A phenylalanine on a methyltransferase helix, and what a binder puts around it

On one helix of this target, a phenylalanine side chain sits at the surface, with threonine and alanine nearby and several arginines and lysines around them. A binder here has to cover a greasy ring and deal with a lot of positive charge. The target is ribosomal RNA small subunit methyltransferase J from Gammaproteobacteria, an enzyme that methylates the RNA of the small ribosomal subunit. The binder is a 92-residue minibinder. No laboratory measurements were used: the structures and the binding outcomes alike are computed.

Target: MSDLVVLQRSDSASSELLANRLRVPLVENAAHHQGLMLSYVNNRLTLSRPSSRESGTVCVDFNDAKLNFRLTQSLSREAVVKAVGGCVSHQQASLAPPHLIDATAGLGQDAFILAAAGWQVSLVEQSPVVHALLEDGLRRAREAVAVSDINQQLSAPIARQWRMLKQILARLTLCEPGDSAVVLPSLESASVIYLDPMFPGRGKAARVKKNRFLLQQLHGAEATGEGLLPVALKLTAKVVVKRPRLALPLGGLTPASSLTGKTSRFDIYVGTEEQPD
Starting binder: SLREMLANALSMLFFDDDRKIGKAAQRVFKTLFIDPDDEGNYDDDDDDGALNDDEMKEGLRLLARAARAEGTSTMELAAEILEDYLKVYRGR

This is the structural model for those sequences.
């Protein structure tokens, strides 16, 4: 019995293709389904748990107001940006933008911010379900940018905002789904590999985010990322691991340094690049 | 999803050529939609979808506080935001 189903609403060939690709049941009624459900709601792929409205929903939206708000803030002050090496200078971004691999892309929020900071980012996501959510979010954002490109009625500030989003999306490449330990060695070399392993609510105890709860239901114990860190260390000179502030180092491996914030810590490892020339 | 529409309308003003408008939109958005306890924790975004009645009441209370700080009424601030939203999205 599968815990995940795809709900087909009235007219969705996309739902049939998705259910077939994920090899999960396609259903027309999920009101009593106890597990997770994927469905298209207003053309947006959405993950939910129909038996519990309190669980909330997960949907990737790269034109989200909260992401846009983060873009108004100084990106150089974003902890994840500092940890990977800072914003890419205008000259570096024009000549040879540095490559970064987000090896646990999740919902793509950190990758989006890193791309905004000028990094060329490859997104690796091992979960086929989370990968589908990411793919849908990128597709919709790119379609919206394409529509904005031909709309001559936009005010100058709005047109600039769409061009900024277009530049960010151009720096994001979603890799095909697969075992991250296999996918990472197959990618072009990167200056940094970034890991943000999925862990249960390590922020404030009273504030377990619904998105993270639903994603944990998909991944289980394999979301720890312990096996991925040794692989990353063999592939690049710098590996950055995001941790809850008080968590032990990932896999018991002592980092070379750390950047510690209020609720999060970024452990920085020096790896050994083993690329053939 | 009035909350989502308001959030989207404010976000379209973030980068306005008039820096006073852009900064005002950012401040109102921060007041209404950014949890102060989530500063520096970017993996805890809350994307719950449509507002319930309690969330709508809290949003209106925050808008009233922002309007008072600006020396205007809550309805005038809301109308200003919605008018700017409608002008942009209706292509006028």
């Amino acid at each position: 019995m599968s815990d995940l189903v795809v709900l087909q609403r009235s007219d969705s060939a996309s739902s049939e293709l998705l259910a077939n690709r994920l090899r999960v049941p396609l259903v027309e009624n999920a009101a009593h389904h106890q597990g997770l459900m994927l469905s298209y709601v207003n053309n947006r792929l959405t993950l939910s748990r129909p038996s519990s409205r309190e669980s909330g929903t997960v949907c990737v939206d790269f034109n989200d107001a909260k992401l846009n708000f983060r873009l108004t803030q100084s990106l150089s002050r974003e902890a994840v940006v500092k940890a990977v090496g800072g914003c890419v200078s205008h000259q570096q971004a024009s000549l040879a933008p540095p490559h970064l691999i987000d090896a646990t892309a999740g919902l793509g929020q950190d990758a989006f911010i890193l791309a905004a900071a000028g990094w060329q980012v490859s997104l690796v996501e091992q979960s086929p379900v989370v990968h589908a959510l990411l793919e849908d979010g990128l597709r919709r954002a790119r379609e919206a940018v394409a529509v904005s490109d031909i709309n001559q009625q936009l005010s100058a500030p709005i047109a600039r905002q769409w061009r900024m989003l277009k530049q960010i999306l151009a720096r994001l490449t979603l890799c095909e789904p697969g075992d991250s330990a296999v996918v990472l060695p197959s990618l072009e070399s990167a200056s940094v590999i970034y890991l943000d392993p999925m862990f249960p609510g390590r922020g404030k105890a009273a504030r377990v985010k619904k998105n993270r709860f639903l994603l944990q239901q998909l991944h289980g114990a394999e979301a720890t990322g312990e096996g991925l860190l040794p692989v990353a260390l063999k592939l690049t000179a710098k590996v950055v691991v995001k941790r809850p502030r008080l968590a032990l180092p990932l896999g018991g491996l002592t980092p070379a340094s750390s950047l510690t914030g209020k609720t999060s810590r970024f452990d920085i490892y020096v790896g050994t690049e083993e690329q053939p020339d | 999803s009035l909350r989502e529409m308001l959030a989207n309308a404010l976000s379209m003003l973030f980068f306005d050529d008039d820096r006073k408008i852009g900064k005002a939109a950012q401040r109102v958005f921060k007041t209404l939609f950014i949890d102060p306890d989530d500063e520096g924790n970017y993996d805890d975004d809350d994307d719950d979808g449509a507002l319930n009645d309690d969330e709508m009441k809290e949003g209106l209370r925050l808008l009233a506080r922002a309007a008072r700080a600006e020396g205007t009424s809550t309805m005038e601030l809301a109308a200003e935001i919605l008018e700017d939203y409608l002008k942009v999205y209706r292509g006028r």

The phenylalanine is target Phe69. In the starting model, binder residues Phe14, Phe29, Lys30 and Ile34 all rest against it. Each variant below is built on the running best, which is the starting binder at first.

1. Problem: The first variant is Gln26→Trp + Asp35→Trp + Asp37→Tyr. Residue 26 is on the binder's second helix; 35 and 37 are in the loop after it. Give me a call on these mutations: keep, cut, or indifferent? Solution: Cut; predicted binding worsens sharply. In the running best, Gln26 rests on target Thr72, while Asp35 and Asp37 hold no steady contact. The variant gives no pose clear enough to read new contacts from. Perhaps the bulky Trp is hard to fit where Gln sat, but the three mutations are not separated.

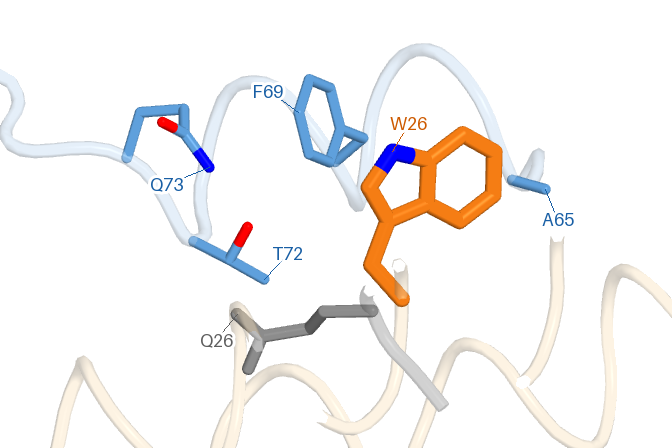
Gln26→Trp beside target Ala65, Phe69, Thr72 and Gln73, with the old side chain in gray, the new one in orange and the target's residues in blue. Here and below, any dashes link polar atoms that lie close in one sampled model; some don't hold up in repeat predictions, and the text doesn't count them.

2. Problem: Next is Asp16→Ser + Asp17→Leu, in the loop after the first helix. True or false: this variant is predicted to bind the target less tightly than the running best does. Solution: True, it is predicted to bind less tightly. Asp17 lies against target Pro157 and forms a salt bridge with target Arg160; Asp16 only grazes Pro157. The replacement contacts can't be read with confidence. A likely reason is charge: Leu cannot pair with an arginine.

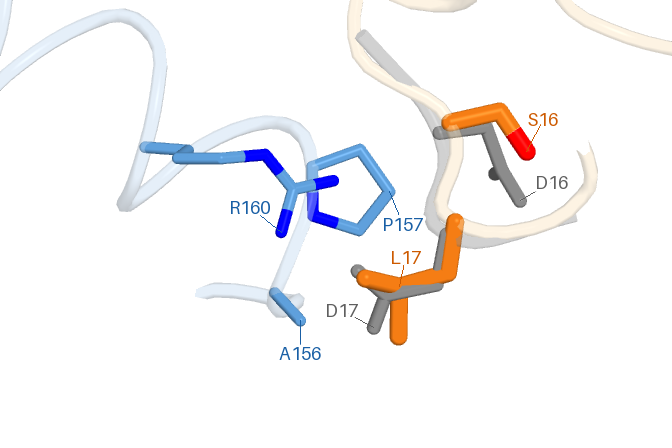
Asp16→Ser and Asp17→Leu near target Ala156, Pro157 and Arg160.

3. Problem: This variant is Asp17→Ala + Gln26→Asp + Asp47→Asn, two loop positions and one on the second helix. Where does it land relative to the running best? Solution: Far below it, by prediction. Asp17 again gives up its salt bridge with target Arg160, and Gln26 its contact with Thr72; Asp47 has no steady contact to lose. The model settles on no dependable pose. Uncharged Ala, like Leu before it, cannot answer Arg160, though Gln26→Asp may share the blame.

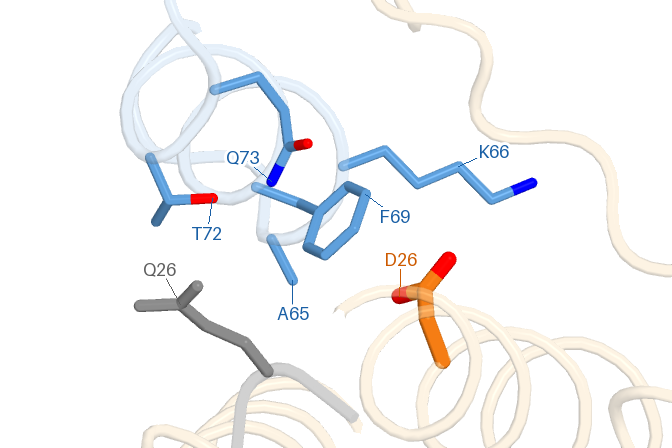
Gln26→Asp, laid onto the earlier design's pose, near target Phe69, Thr72 and Gln73.

4. Problem: Now Phe15→Leu + Lys30→Phe + Asp37→Tyr, with 15 and 37 in loops and 30 on the second helix. Could these mutations cost the binder some of its predicted grip on the target? Solution: Yes, the predicted grip loosens greatly. Phe15 covers target Leu71, Thr72, Gln161 and Met164, and Lys30 lies along Phe69. What replaces those contacts is unclear in the model. Leu is smaller than Phe and has no ring, so it probably fills the Phe15 site less well, but the other two mutations can't be excluded.

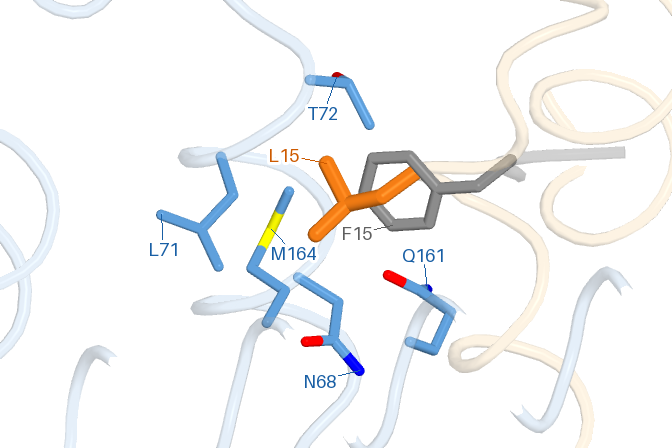
Phe15→Leu among target Leu71, Thr72, Gln161 and Met164.

5. Problem: Phe29→Gln + Asp37→Phe + Asp38→Leu changes one residue on the second helix and two in the following loop. Keep, cut, or indifferent? Solution: Cut; predicted binding worsens sharply. Phe29 sits on target Ala65, Lys66 and Phe69, and Asp38 makes a salt bridge with Lys209. No trustworthy pose shows what follows. The variant swaps a greasy ring for a polar chain and a charge for a greasy one; either could plausibly hurt.

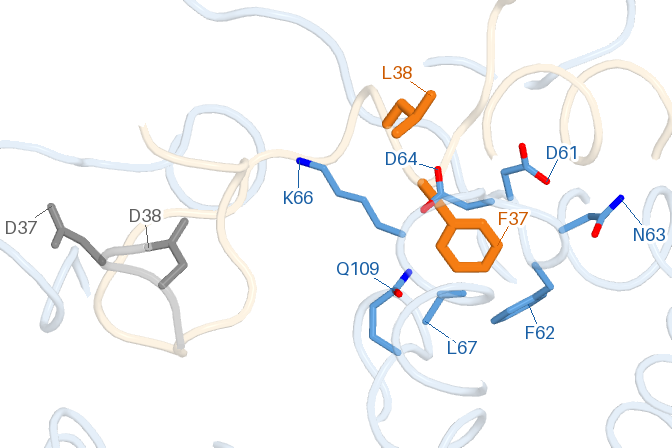
Asp37→Phe and Asp38→Leu, laid onto the earlier design's pose, near target Asp64, Lys66 and Gln109.

6. Problem: Ser11→Met + Glu39→Asp + Asn41→Arg touches the first helix and the long loop. True or false: this variant is predicted to bind less tightly than the running best does. Solution: False; it is predicted to bind more tightly, and all three mutations are carried forward. Ser11 touches only target Ala65, whereas Met11 reaches Ala65 and Asn68. Asn41 barely meets Gly203; Arg41 lies on Gln73 and Arg77, hydrogen-bonds to the backbone of Ser74 and forms a salt bridge with Glu78. Residue 39 has no steady contact either way. The longer side chains may help by reaching more of the target, but the whole pose also shifts.

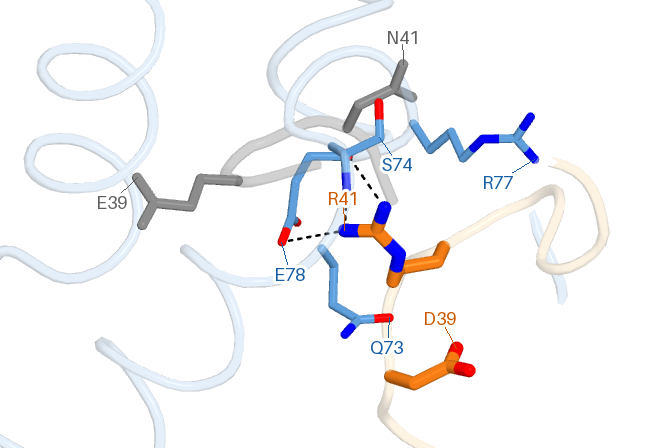
Asn41→Arg and Glu39→Asp near target Gln73, Ser74, Arg77 and Glu78, with the old binder laid onto the new pose.

7. Problem: Phe14→Tyr + Phe15→Tyr adds a hydroxyl to each of two neighboring rings at the end of the first helix. Where does the variant land relative to the running best? Solution: Far below it, by prediction. Phe14 rests on target Asn68, Phe69 and Thr72; Phe15 covers Leu71, Thr72, Gln161 and Met164, and its backbone hydrogen-bonds to Arg160. The variant's own contacts are too uncertain to describe. The added polar groups may sit badly in such a greasy contact, though which ring matters more is unknown.

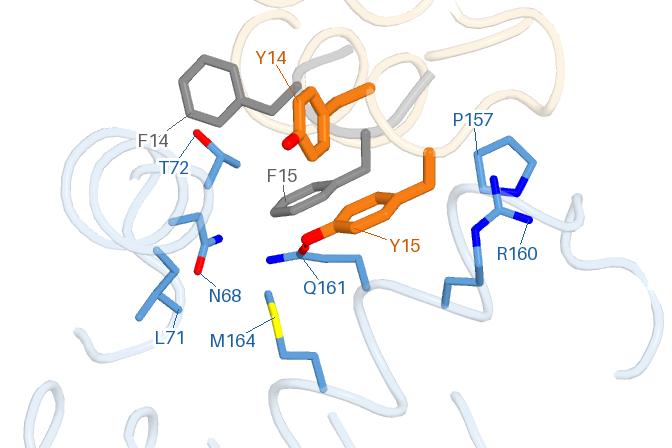
Phe14→Tyr and Phe15→Tyr near target Asn68, Leu71, Thr72 and Met164.

8. Problem: Met11→Ser + Phe15→Met + Arg41→Asp returns residue 11 to its original Ser and changes two loop residues. Could this cost the binder some of its predicted grip? Solution: Yes, the predicted grip loosens. Ser11 loses target Asn68 but keeps Ala65, and its backbone gains a hydrogen bond to Gln161. Met15 keeps Gln161, Met164 and the backbone bond to Arg160, but loses Leu71 and Thr72. Asp41 gives up Arg41's contacts for faint touches on Lys242, Thr263 and Ser264. The pose shifts, and Asp39 now reaches Lys262 and Thr263. Losing the aromatic ring at 15 is one plausible cause among three.

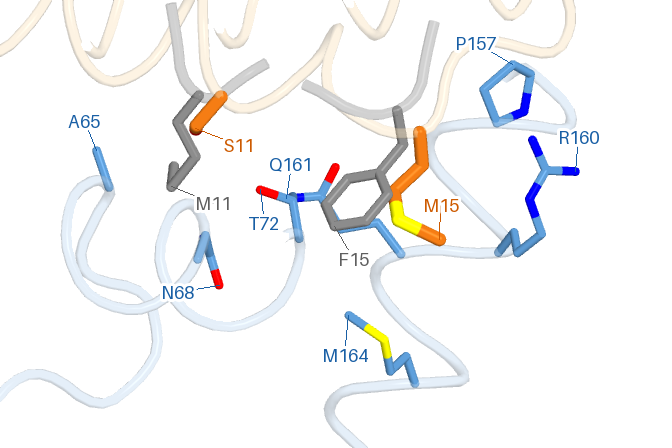
Met11→Ser and Phe15→Met near target Ala65, Asn68, Thr72, Gln161 and Met164.

9. Problem: Met12→Thr + Phe29→Gln + Asp45→Thr draws on the first helix, the second helix and the long loop. Keep, cut, or indifferent? Solution: Cut; predicted binding worsens sharply. Met12 touches target Ile158, Phe29 covers Ala65, Lys66 and Phe69, and Asp45 forms a salt bridge with Arg77. The model offers no reliable view of the replacements. Polar Gln is probably a poor stand-in for Phe beside Phe69, but Thr45 also removes a charge that faces an arginine.

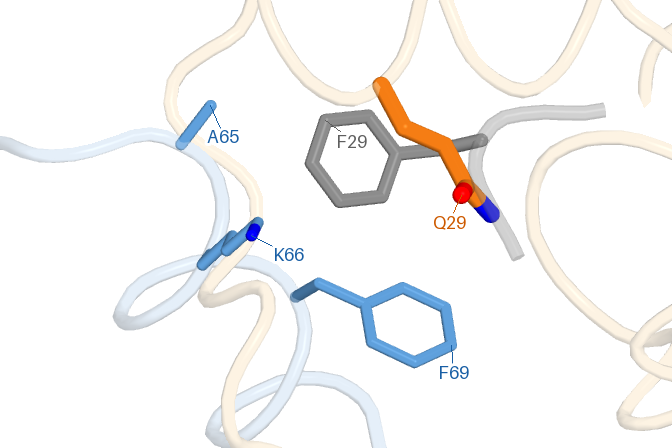
Phe29→Gln, laid onto the earlier design's pose, near target Ala65, Lys66 and Phe69.

10. Problem: Ala9→Ser + Arg41→Asp + Leu82→Val changes the first helix, the long loop and the fourth helix. True or false: this variant is predicted to bind less tightly than the running best does. Solution: False; it is predicted to bind more tightly, and the three mutations join the running best. Residues 9 and 82 have no steady contact before or after. Arg41 gives up Gln73, Arg77, Ser74 and Glu78, and Asp41 rests on target Ala79 instead. That shorter list does not explain a gain. Removing a positive charge from beside Arg77 may help, but this is only an inference.

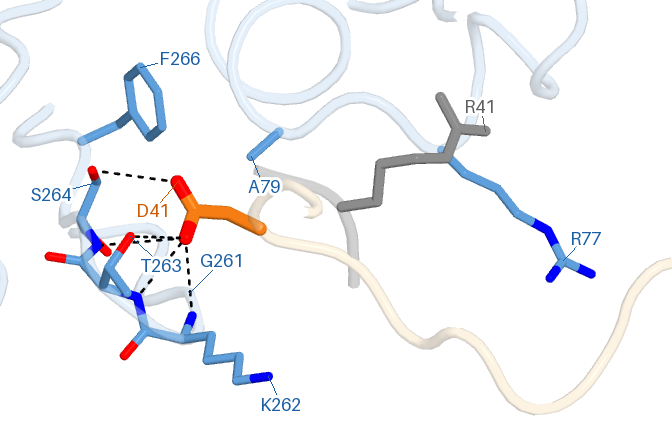
Arg41→Asp near target Arg77, Ala79, Lys262, Thr263 and Ser264.

11. Problem: Leu2→Glu + Phe15→Met + Asp53→Ser brings Met back to position 15, with changes on the first and third helices. Where does the variant land relative to the running best? Solution: Far below it, by prediction. Residues 2 and 53 have no steady contact in the running best, while Phe15 covers target Leu71, Thr72, Gln161 and Met164. The new pose is too doubtful to interpret. Flexible Met lacks the flat ring of Phe, which may be why this site tolerates it poorly.

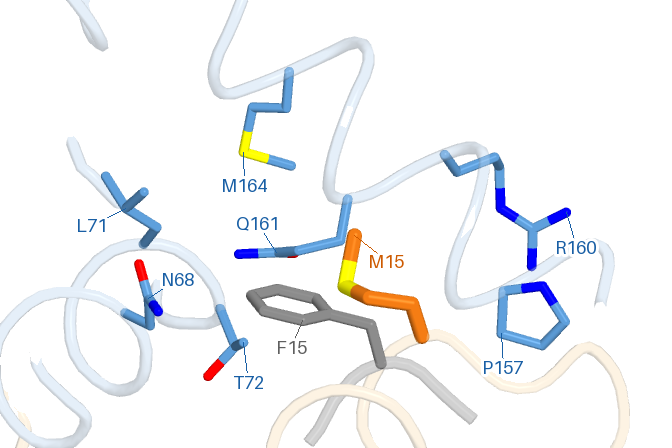
Phe15→Met near target Leu71, Thr72, Arg160, Gln161 and Met164.

12. Problem: Met12→Gln + Leu13→Phe changes two neighbors on the first helix. Could these mutations cost the binder some of its predicted grip? Solution: No, the predicted grip tightens, and both mutations are carried forward. Met12 rests on target Ile158, while Gln12 only brushes it; residue 13 has no steady contact before or after. The gains lie elsewhere: Phe15's backbone hydrogen-bonds to Arg160, Asp41 pairs backbone to backbone with Ala79, and Tyr42 lies against Glu78. The mutated residues' own contacts don't explain the improvement.

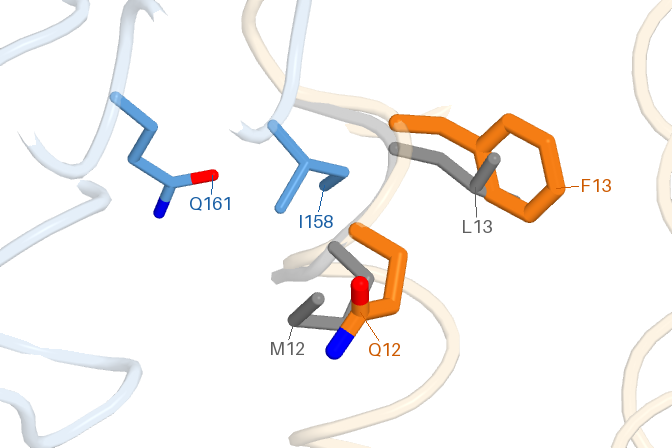
Met12→Gln and Leu13→Phe near target Ile158 and Gln161.

13. Problem: Glu70→Ala + Leu77→Ile alters the third and fourth helices. Keep, cut, or indifferent? Solution: Indifferent; predicted binding is flat, and the running best stays as it is. Neither position steadily touches the target before or after, so a flat result is unsurprising.

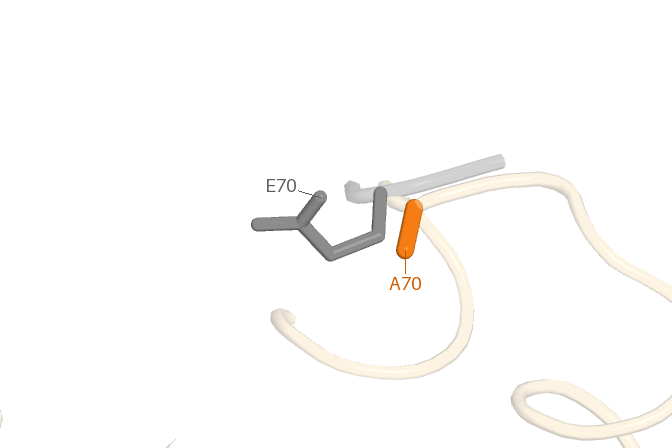
Glu70→Ala, with no target residue close enough to be drawn.

14. Problem: Leu60→Ile + Gly91→Ala alters the third helix and the tail of the chain. True or false: this variant is predicted to bind less tightly than the running best does. Solution: False; predicted binding is roughly equal, and the running best is kept. Neither residue meets the target in either version. A salt bridge between binder Asp47 and target Arg77 disappears from the model, yet the prediction hardly moves, so that pairing may matter little by itself.

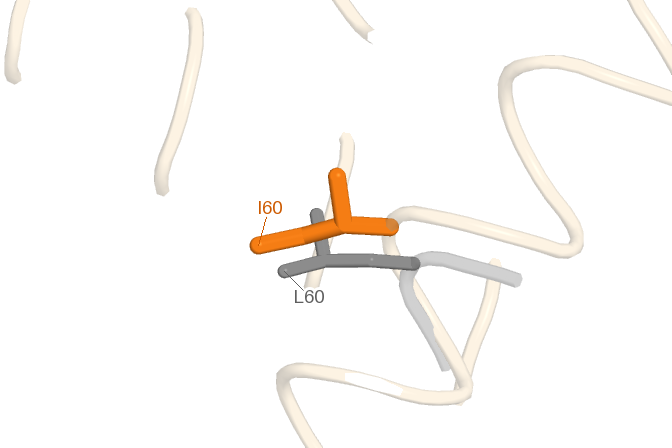
Leu60→Ile, with no target residue close enough to be drawn.

15. Problem: Met11→Ile + Gln26→Ile + Asp39→Glu touches both binding helices and the loop. Where does the variant land relative to the running best? Solution: Far below it, by prediction. Ile11 still meets target Ala65 and Asn68, and Ile26 still meets Phe69 and Thr72. Glu39 loses a faint touch on Lys262. The pose shifts: Phe15 leaves Leu71, and Asp41 loses hydrogen bonds to Thr263 and to the backbone of Ser264. Those losses may contribute, but the contacts don't fully account for so large a drop.

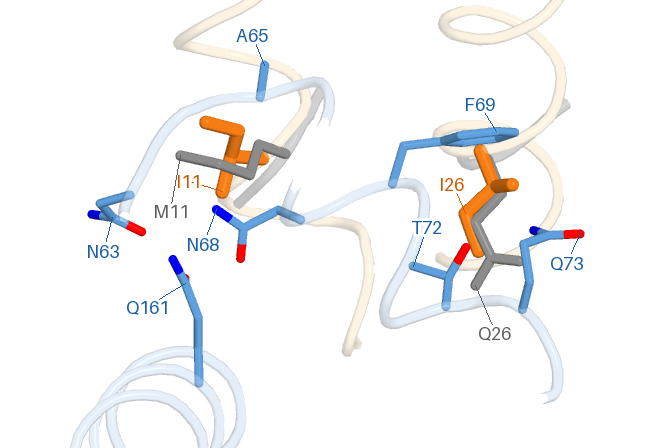
Met11→Ile and Gln26→Ile near target Ala65, Asn68, Phe69 and Thr72.

16. Problem: Gln12→Arg + Asp17→Asn + Asp41→Glu changes the first helix and two loop acids. Could this cost the binder some of its predicted grip? Solution: Yes, the predicted grip loosens greatly. Asp17 holds its salt bridge with target Arg160, and Asp41 has a dense set of hydrogen bonds to Lys262, Thr263 and Ser264. The variant's pose can't be trusted in detail. Asn has no charge for Arg160, and the longer Glu may not fit Asp41's close network; the two effects are not separated, nor is that of Arg12.

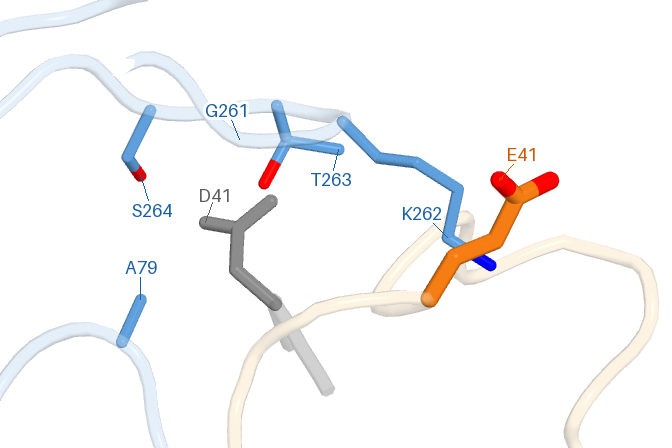
Asp41→Glu, laid onto the earlier design's pose, near target Ala79, Gly261, Lys262, Thr263 and Ser264.

17. Problem: Met11→Leu + Asp17→Val + Ile34→Trp changes the first helix and two loop positions. Keep, cut, or indifferent? Solution: Cut; predicted binding worsens sharply. Met11 covers target Ala65 and Asn68, Asp17 pairs with Arg160, and Ile34 lies on Lys66 and Phe69. No new contacts can be read with confidence. Val is another uncharged residue opposite Arg160, the plainest suspect, though not an isolated one.

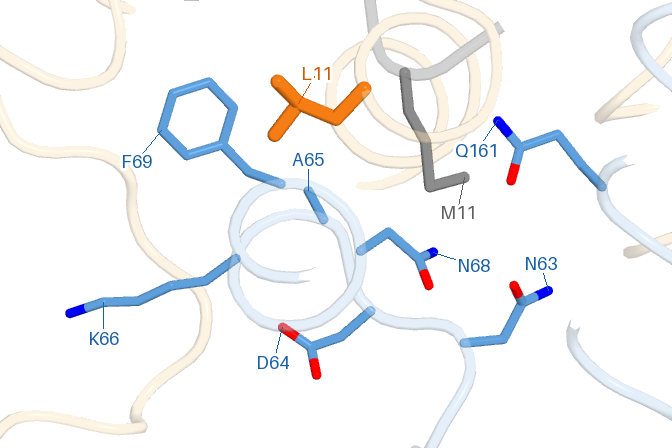
Met11→Leu near target Ala65, Asn68, Phe69 and Gln161.

The overall best is the running best set by variant 12. Relative to the start it carries Ala9→Ser, Ser11→Met, Met12→Gln, Leu13→Phe, Glu39→Asp, Asn41→Asp (by way of Arg) and Leu82→Val, and it is predicted to bind far more tightly.

Best design: SLREMLANSLMQFFFDDDRKIGKAAQRVFKTLFIDPDDDGDYDDDDDDGALNDDEMKEGLRLLARAARAEGTSTMELAAEIVEDYLKVYRGR

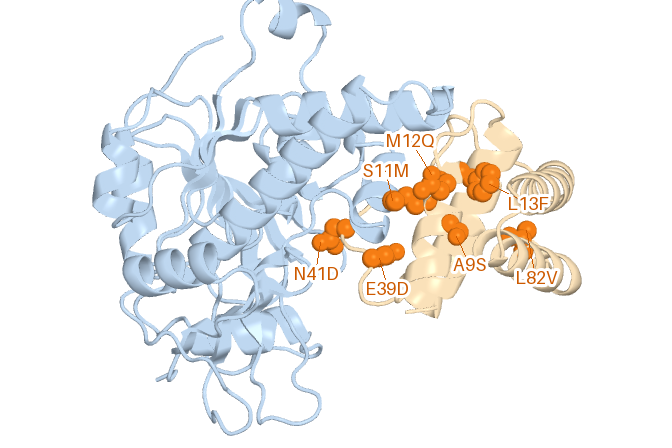
The whole final complex, with the target in pale blue, the binder in pale orange and the side chains that differ from the start as orange spheres.

What this target wants from a binder

The predictions favor aromatic side chains around target Phe69 and the neighboring Leu71, Thr72 and Met164. Phe14, Phe15 and Phe29 fill these places, and every variant that replaces one of them does worse, always alongside other mutations. Phe15 has the broadest evidence: Leu, Tyr and Met all appear there in losing variants. Ile34 adds greasy cover on Phe69, and Met11 is favored over Ser, Ile and Leu, again without a clean test.

The second need is negative charge in the right places. Asp17 faces Arg160, and none of Leu, Ala, Asn or Val holds up in the variants that carry them. Asp38 answers Lys209, and Asp45 sits by Arg77. Asp41 suits the Lys262 to Ser264 stretch; Glu there appears only in a losing variant.

Gln26 is best left alone, since Trp, Asp and Ile all come with large predicted losses. Position 12 needs no greasy side chain: Gln is accepted, while Thr and Arg appear only in losing company. The predictions advise against trading the loop's acids for greasy or neutral residues, or adding polar groups to the central rings. Positions 60, 70, 77 and 91, away from the target, look free to vary.